Mutational analysis of a nanobody designed against a Shewanella DUF2057 family protein

Target, a DUF2057 family protein from Shewanella (possibly a single domain of it): MKAQHIVLYSILLLMASQVQGASLSVGDNLKIESINGQRVNAQEVELKEGIHMVALKFSDFYVINAEDSGWVRSEPLFTRVQIEQGEAVMLQTHPLHSEEEAQEFLEDPVVNLVSNKRADGRQMLMNQSQIVTHLLQGK

Starting binder, a nanobody (VHH) of 116 residues: EVQLVESGGGQVETGGSLRLSCQASGSIGNIKFVAWFRQRPGKEREFVATIIARTGAITYGSSVKGRFTISRDNAKSTVYLQMNSLKPEDTAVYYCYALYRNPLSWGQGTQVTVSS

Predicted structure:
Amino acid sequence: MKAQHIVLYSILLLMASQVQGASLSVGDNLKIESINGQRVNAQEVELKEGIHMVALKFSDFYVINAEDSGWVRSEPLFTRVQIEQGEAVMLQTHPLHSEEEAQEFLEDPVVNLVSNKRADGRQMLMNQSQIVTHLLQGK
Amino acid sequence: EVQLVESGGGQVETGGSLRLSCQASGSIGNIKFVAWFRQRPGKEREFVATIIARTGAITYGSSVKGRFTISRDNAKSTVYLQMNSLKPEDTAVYYCYALYRNPLSWGQGTQVTVSS
Repeated sequence: MKAQHIVLYSILLLMASQVQGASLSVGDNLKIESINGQRVNAQEVELKEGIHMVALKFSDFYVINAEDSGWVRSEPLFTRVQIEQGEAVMLQTHPLHSEEEAQEFLEDPVVNLVSNKRADGRQMLMNQSQIVTHLLQGK
Repeated sequence: EVQLVESGGGQVETGGSLRLSCQASGSIGNIKFVAWFRQRPGKEREFVATIIARTGAITYGSSVKGRFTISRDNAKSTVYLQMNSLKPEDTAVYYCYALYRNPLSWGQGTQVTVSS
């Protein structure tokens, strides 16, 4: 039995045994638009551990009065999410019961970060201008 | 709406064992994970153990790895935390935590006291 074959076999076994994913999901009034610039348009994605640039869209429907209702939608909202191996993360808004509450949320959007490995998290979302400024400052 | 009820806490001497249970009641949708957290006196909640529902993947906090074991019984809608080789530092209120599709659910906690 050649030593090269034994070493190659061992390397393949190690690589196979280290495949472990994490997941990111969002609440019903959000959608994951992109991950690291790649369009996904999903409620849940599987990701590697590490830091990911996530773009979200907010969309929800509100009744204003007996004769009026409407959608509240956002432009893309960005955040960096650190995900650990084997972690399940969900981003969700606090409850929003009216168009007015949704508009107030969108003025300074902060979501809850729910995790199986971290207690109580909050995640600020940035519009495109804010995220560009943030990245130019090395953040 | 899901309610979580922890049980199995109590007082035990150093080196002893306890088994905590977390039973889900009410309407159960797709769960994503179940986790145990604890809050020691004067400290913030800290991660203890978790199990991912879909994959069965298990992770432990470094301070409990090798001593605690998380498991589940889907027929009873129950998750267990077997705690062995208990130390005074394990004295805490233990909380069960689960994510269903919506909303977030915490249990009310169960006290574990480890005497020296």

The site combined strand residues of the target, including Glu44, Glu46, Met90, Gln92, Val114 and Ser115, with a loop running on through Asn116, Lys117, Arg118 and Ala119. The starting nanobody engaged it with all three complementarity-determining regions (CDRs) and with two framework residues, Phe37 and Phe47. Residues are numbered sequentially along each chain, not by an antibody numbering scheme.

Every structure described here was predicted, and every reported effect rests on a computed assessment of the interface rather than on a measurement. Each step introduced one mutation into the reference, meaning the best design up to that point, which at first was the starting nanobody.

Step 1. Leu104Lys, in CDR3, ranked far worse than the starting design and was discarded. The leucine had packed against Val114 of the target, whereas the lysine variant could not be placed on the target with confidence. A valine offers nothing to a charged amino group, so the likely cause was the exchange of a nonpolar contact for a side chain that prefers water.

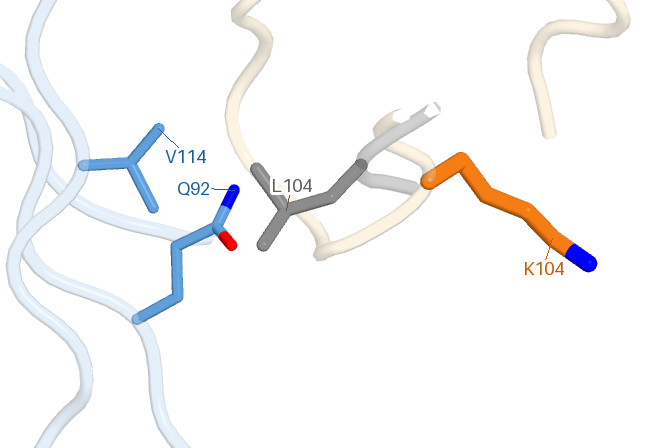
Leu104Lys near target Gln92 and Val114, with the old side chain in gray, the new one in orange and the target's residues in blue. The close-ups each come from a single predicted structure, whose polar contacts are dashed; the text follows the consensus of the predictions, so the two can differ.

Step 2. Phe33Trp, in CDR1, was expected to enhance affinity greatly, and this variant became the reference. The tryptophan lay against the same target residues as the phenylalanine had: Val114, Ser115 and Asn116. Elsewhere, the binder's Leu99 lost its contact with Val114 but kept that with Met90. Since position 33 acquired no new partner, the gain probably came from the larger indole ring covering the same surface more completely.

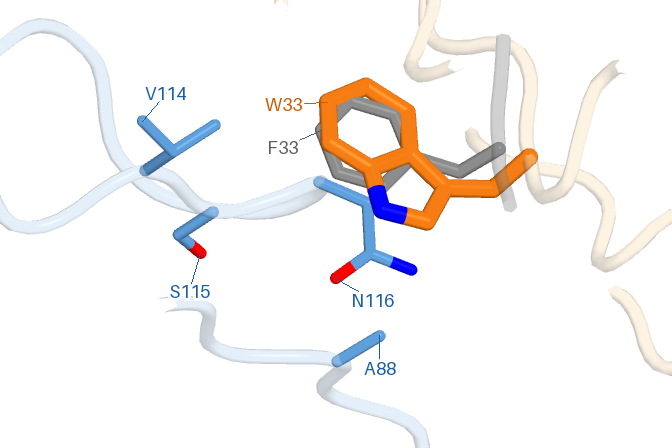
Phe33Trp with target Ala88, Val114, Ser115 and Asn116.

Step 3. Ile52Thr, in CDR2, was predicted to be severely damaging and was not kept. The isoleucine had only grazed the target's Gly86, Ala88 and Asn116, yet with threonine no reliable binding mode emerged. Such light contacts did not readily explain so large a loss. The nonpolar bulk of isoleucine may have sheltered the edge of the interface or supported the binder's own loops.

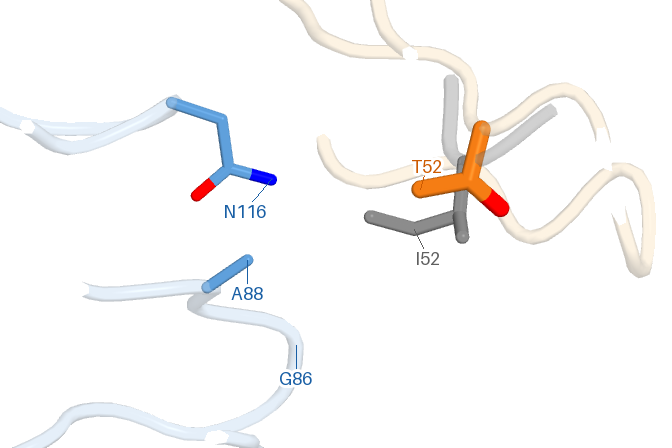
Ile52Thr, laid onto the reference pose, with target Gly86, Ala88 and Asn116.

Step 4. Trp33Gly, in CDR1, ranked far below the reference, so the tryptophan stayed. Glycine removed the entire ring that had covered target Val114, Ser115 and Asn116, and the predicted arrangement of the two proteins became uncertain. Glycine also loosens a backbone, which may have added to the loss. Together with step 2, the result suggested that this surface rewarded a broad aromatic side chain.

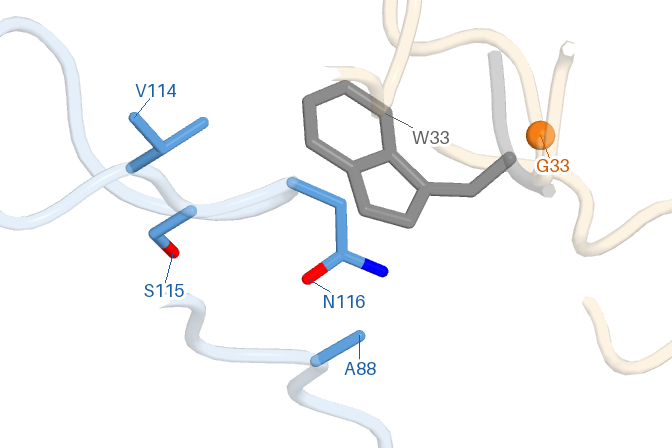
Trp33Gly, laid onto the reference pose, with target Ala88, Val114, Ser115 and Asn116.

Step 5. Ala35Gly, at the end of CDR1, was expected to reduce affinity sharply and was rejected. The alanine's methyl group had rested against Asn116 of the target, and without it the complex was no longer modelled with confidence. Even one methyl can matter in a close fit. Its removal may have left a cavity beside Asn116, or made this part of the nanobody less rigid.

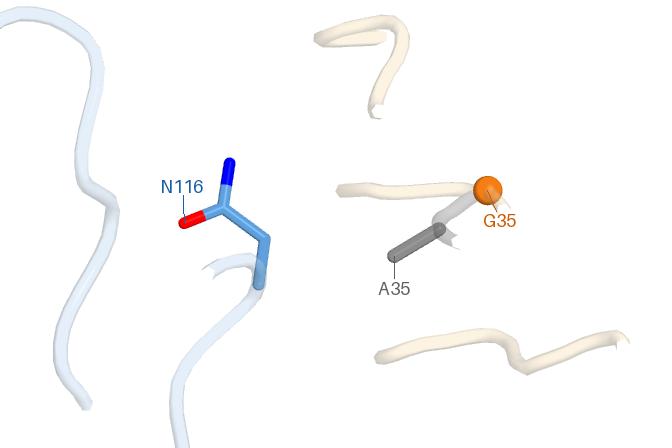
Ala35Gly, laid onto the reference pose, with target Asn116.

Step 6. For Thr50Ile, in CDR2, the prediction was strongly damaging, and the reference was unchanged. Thr50 had both packed against the target's Asn116 and formed a hydrogen bond with it; the isoleucine variant found no dependable position on the target. Isoleucine shares threonine's branched shape but is larger and has no hydroxyl. Either crowding or the loss of a polar partner for Asn116 could have been responsible.

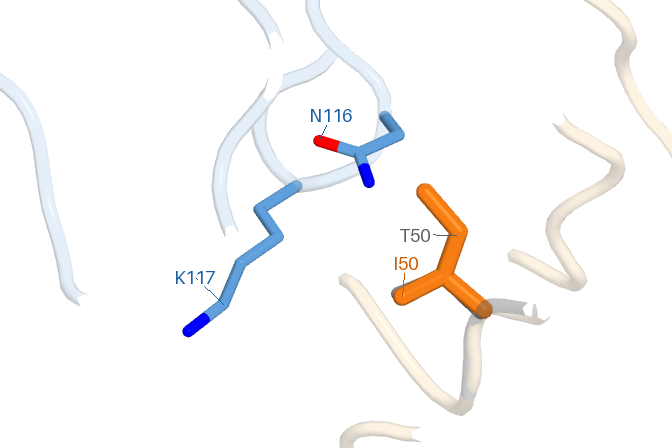
Thr50Ile, laid onto the reference pose, with target Asn116 and Lys117.

Step 7. Thr50Asn, at the same CDR2 position, ranked far worse and was set aside. The asparagine preserved both the hydrogen bond and the packing with target Asn116, although the salt bridge from the binder's Lys32 to the target's Glu44 disappeared. The local contacts therefore did not account for the result, and hydrogen bonding alone was evidently not enough. Both replacements at position 50 were larger than threonine, which suggested a space suited to its compact shape.

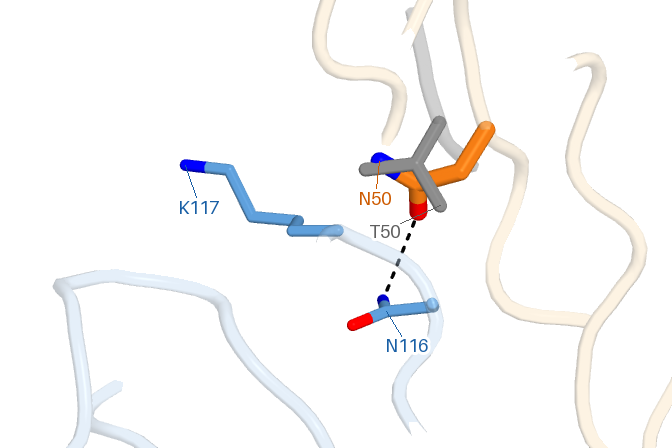
Thr50Asn with target Asn116 and Lys117.

Step 8. Leu99Phe, in CDR3, was expected to cause a large reduction in affinity and was not carried forward. Leucine had fitted against Met90 of the target, but phenylalanine left the docking of the nanobody in doubt. Aromatic rings often pair well with methionine, so the difficulty was more plausibly one of shape, with a rigid, flat ring failing to fit where leucine had.

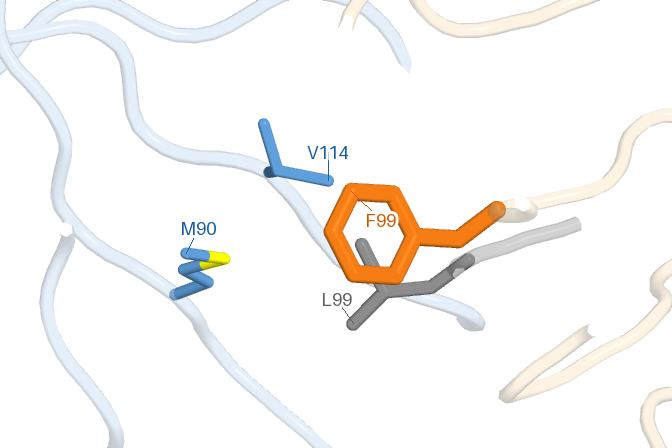
Leu99Phe with target Met90 and Val114.

Step 9. Arg54Leu, in CDR2, was predicted to be tolerated, ranking about level with the reference, which kept its arginine. The mutation removed a salt bridge to the target's Glu46, and the leucine made no persistent contact in its place. The ion pair apparently contributed little, as is common when the attraction between two charges barely repays the cost of taking them partly out of water.

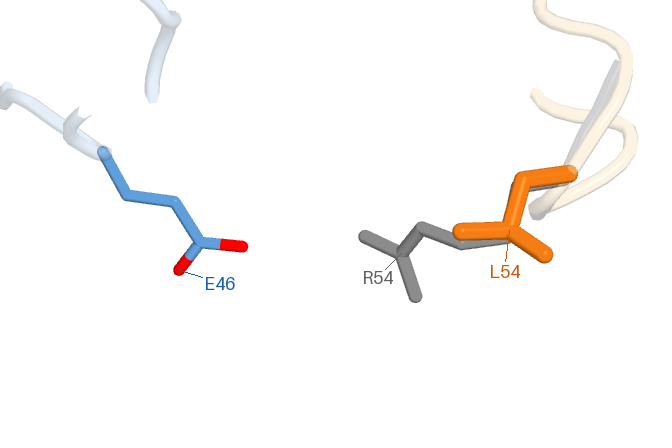
Arg54Leu with target Glu46.

Step 10. Thr59Tyr, in CDR2, was predicted to be advantageous, and the variant, now carrying Trp33 and Tyr59, became the reference. In the previous reference, the threonine had only brushed the target's Gln20, Gly86 and Lys117. Tyrosine packed against Gln85 and Gly86. A glycine leaves the backbone exposed for a flat ring to lie on, and the longer side chain probably helped by reaching this loop surface.

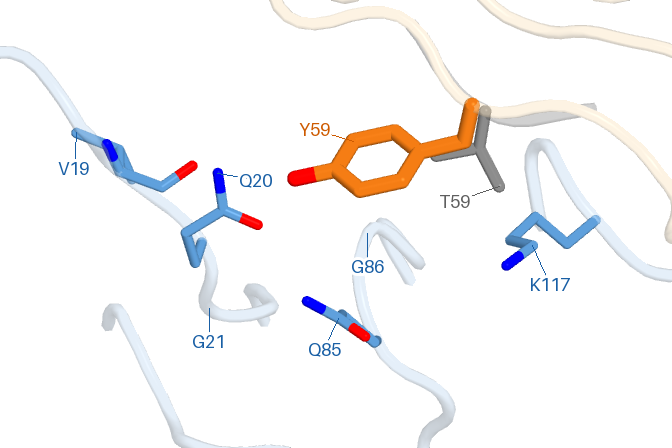
Thr59Tyr with target Val19, Gln20, Gly21, Gln85, Gly86 and Lys117.

Step 11. Asn102Glu, in CDR3, left the ranking essentially unchanged and was not adopted. Like the asparagine, the glutamate formed a hydrogen bond with target Gln92, but it also brought a negative charge close to target Asp28. Any repulsion seemed to be small or offset by other effects. The position thus accepted either of two polar side chains able to reach Gln92.

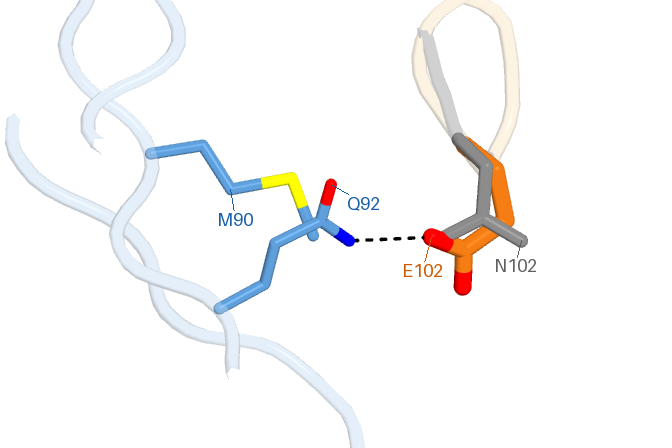
Asn102Glu with target Met90 and Gln92.

Step 12. Ile28Val, in the binder's CDR1, was predicted to be neutral, and the reference stood. Neither side chain touched the target consistently. Two contacts appeared elsewhere, a salt bridge from binder Arg45 to target Asp120 and packing of binder Tyr97 against target Val114, but they brought no clear benefit. They may have reflected small shifts in the modelled complex more than any direct effect of the shorter side chain.

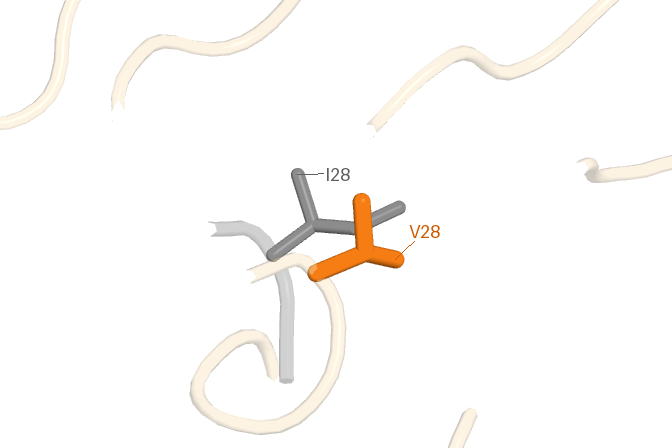
Ile28Val, with no target residue close enough to be drawn.

Step 13. Pro103Val, in CDR3, ranked worse than the reference and was dropped. The proline had packed against target Val114, whereas the valine made no lasting contact. The binder's Arg45 and Trp106 also lost their packing against target Ala119, although its Asn102 gained a hydrogen bond to target Asp28. Because proline restricts the backbone, these scattered changes suggested that it had helped to shape CDR3 as well as supplying a contact.

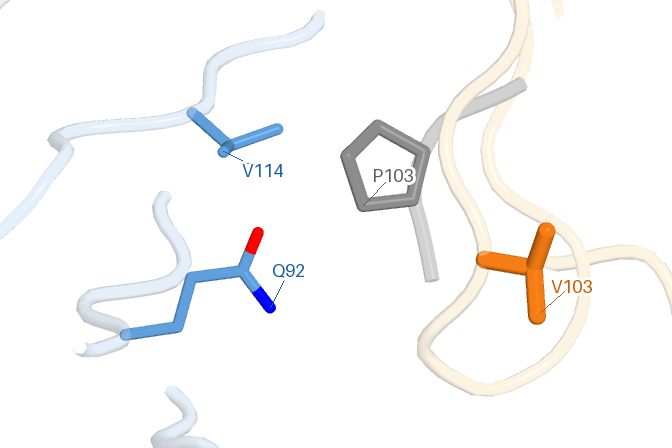
Pro103Val with target Gln92 and Val114.

Step 14. Leu99Val, in CDR3, was predicted to be highly damaging, and leucine was retained. Where leucine had packed against the target's Met90, valine made only glancing contact with Met90 and Val114. Valine is also nonpolar, but it is shorter and branches next to the backbone, so it probably lacked the reach to fill this space.

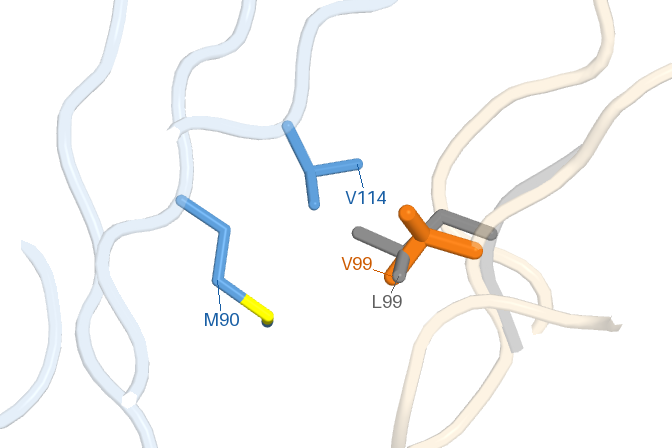
Leu99Val with target Met90 and Val114.

Step 15. Ile58Thr, in CDR2, ranked about the same as the reference and did not replace it. Neither residue had a stable contact with the target, which was consistent with a position indifferent to this change in polarity. Packing between binder Arg45 and target Ala119 was lost without evident cost, suggesting that this contact was not important on its own.

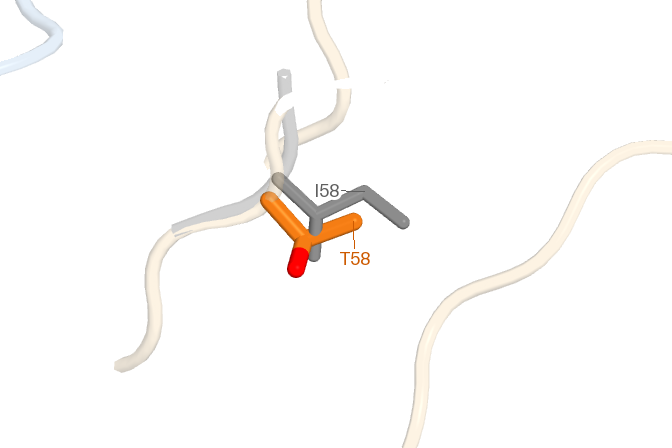
Ile58Thr, with no target residue close enough to be drawn.

Step 16. Leu99Asn, in CDR3, was expected to reduce affinity and was rejected. The packing against target Met90 dwindled to a marginal contact. The binder's Phe37 and Arg45 also lost contact with target Ala119, while its Tyr97 gained a hydrogen bond to target Asp120. A polar amide is a poor partner for methionine, yet the penalty was smaller than with valine or phenylalanine. Asparagine resembles leucine in outline, so shape may have mattered here at least as much as hydrophobicity.

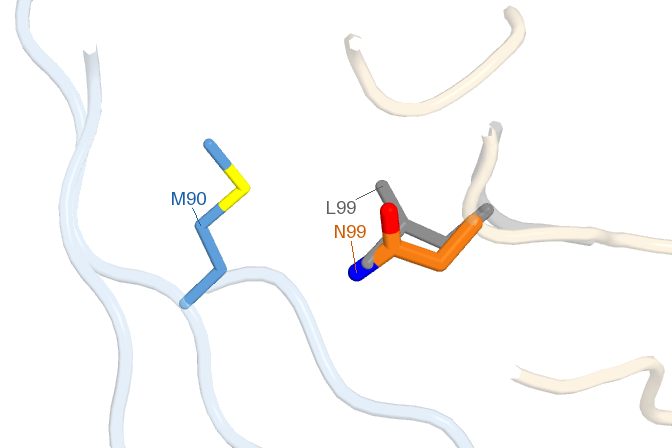
Leu99Asn with target Met90.

Step 17. Tyr97Trp, at the base of CDR3, ranked worse, and the tyrosine was kept. Tyrosine had made only faint contact with the target's Val114 and Ser115, while tryptophan packed against Val114 and Ala119. The added contact did not explain the poorer outcome. The larger ring may have strained neighbouring residues, and closer packing at one position evidently did not guarantee a better interface overall.

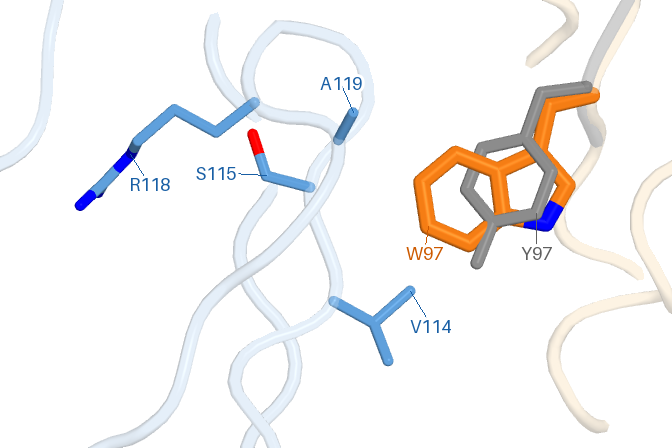
Tyr97Trp with target Val114, Ser115, Arg118 and Ala119.

The best design was the reference established in step 10, which differed from the starting nanobody by Phe33Trp and Thr59Tyr. It ranked far better than the start, and its interface was predicted with confidence.

Final sequence: EVQLVESGGGQVETGGSLRLSCQASGSIGNIKWVAWFRQRPGKEREFVATIIARTGAIYYGSSVKGRFTISRDNAKSTVYLQMNSLKPEDTAVYYCYALYRNPLSWGQGTQVTVSS

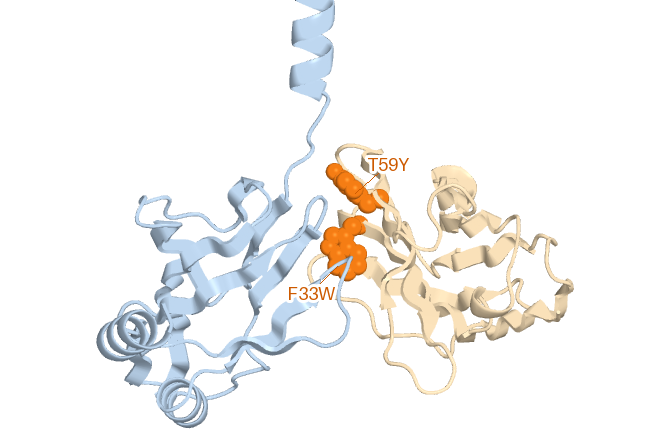
The whole final complex, with the target in pale blue, the binder in pale orange and the side chains that differ from the start as orange spheres.

For this target, the predictions favored a close fit around Val114, Ser115 and Asn116. The binder did best with tryptophan at position 33 covering all three, alanine at 35 against Asn116, and a compact, hydrogen-bonding threonine at 50. On either side, the predictions favored leucine at 99 against the target's Met90, proline at 103 against Val114, and tyrosine at 59 over Gln85 and Gly86. Ile52 and Tyr97 were preferred to the replacements tried, despite their light contacts. The framework residues Phe37, Phe47 and Trp106 packed against the target's Asn116 to Ala119 loop, and the binder's Arg101 paired with target Asp28, but their importance was not tested by mutation.

The changes that the predictions disfavored were glycine at binder position 33 or 35, larger residues at 50 or 97, threonine at 52, valine at 103, lysine at 104, and every tested departure from leucine at 99. Positions 28, 54, 58 and 102 each tolerated the one substitution tried. Overall, the predictions favored aromatic rings where there appeared to be surface left to cover and conservation of side-chain shape where the fit seemed already close, while placing little weight on the salt bridge to the target's Glu46.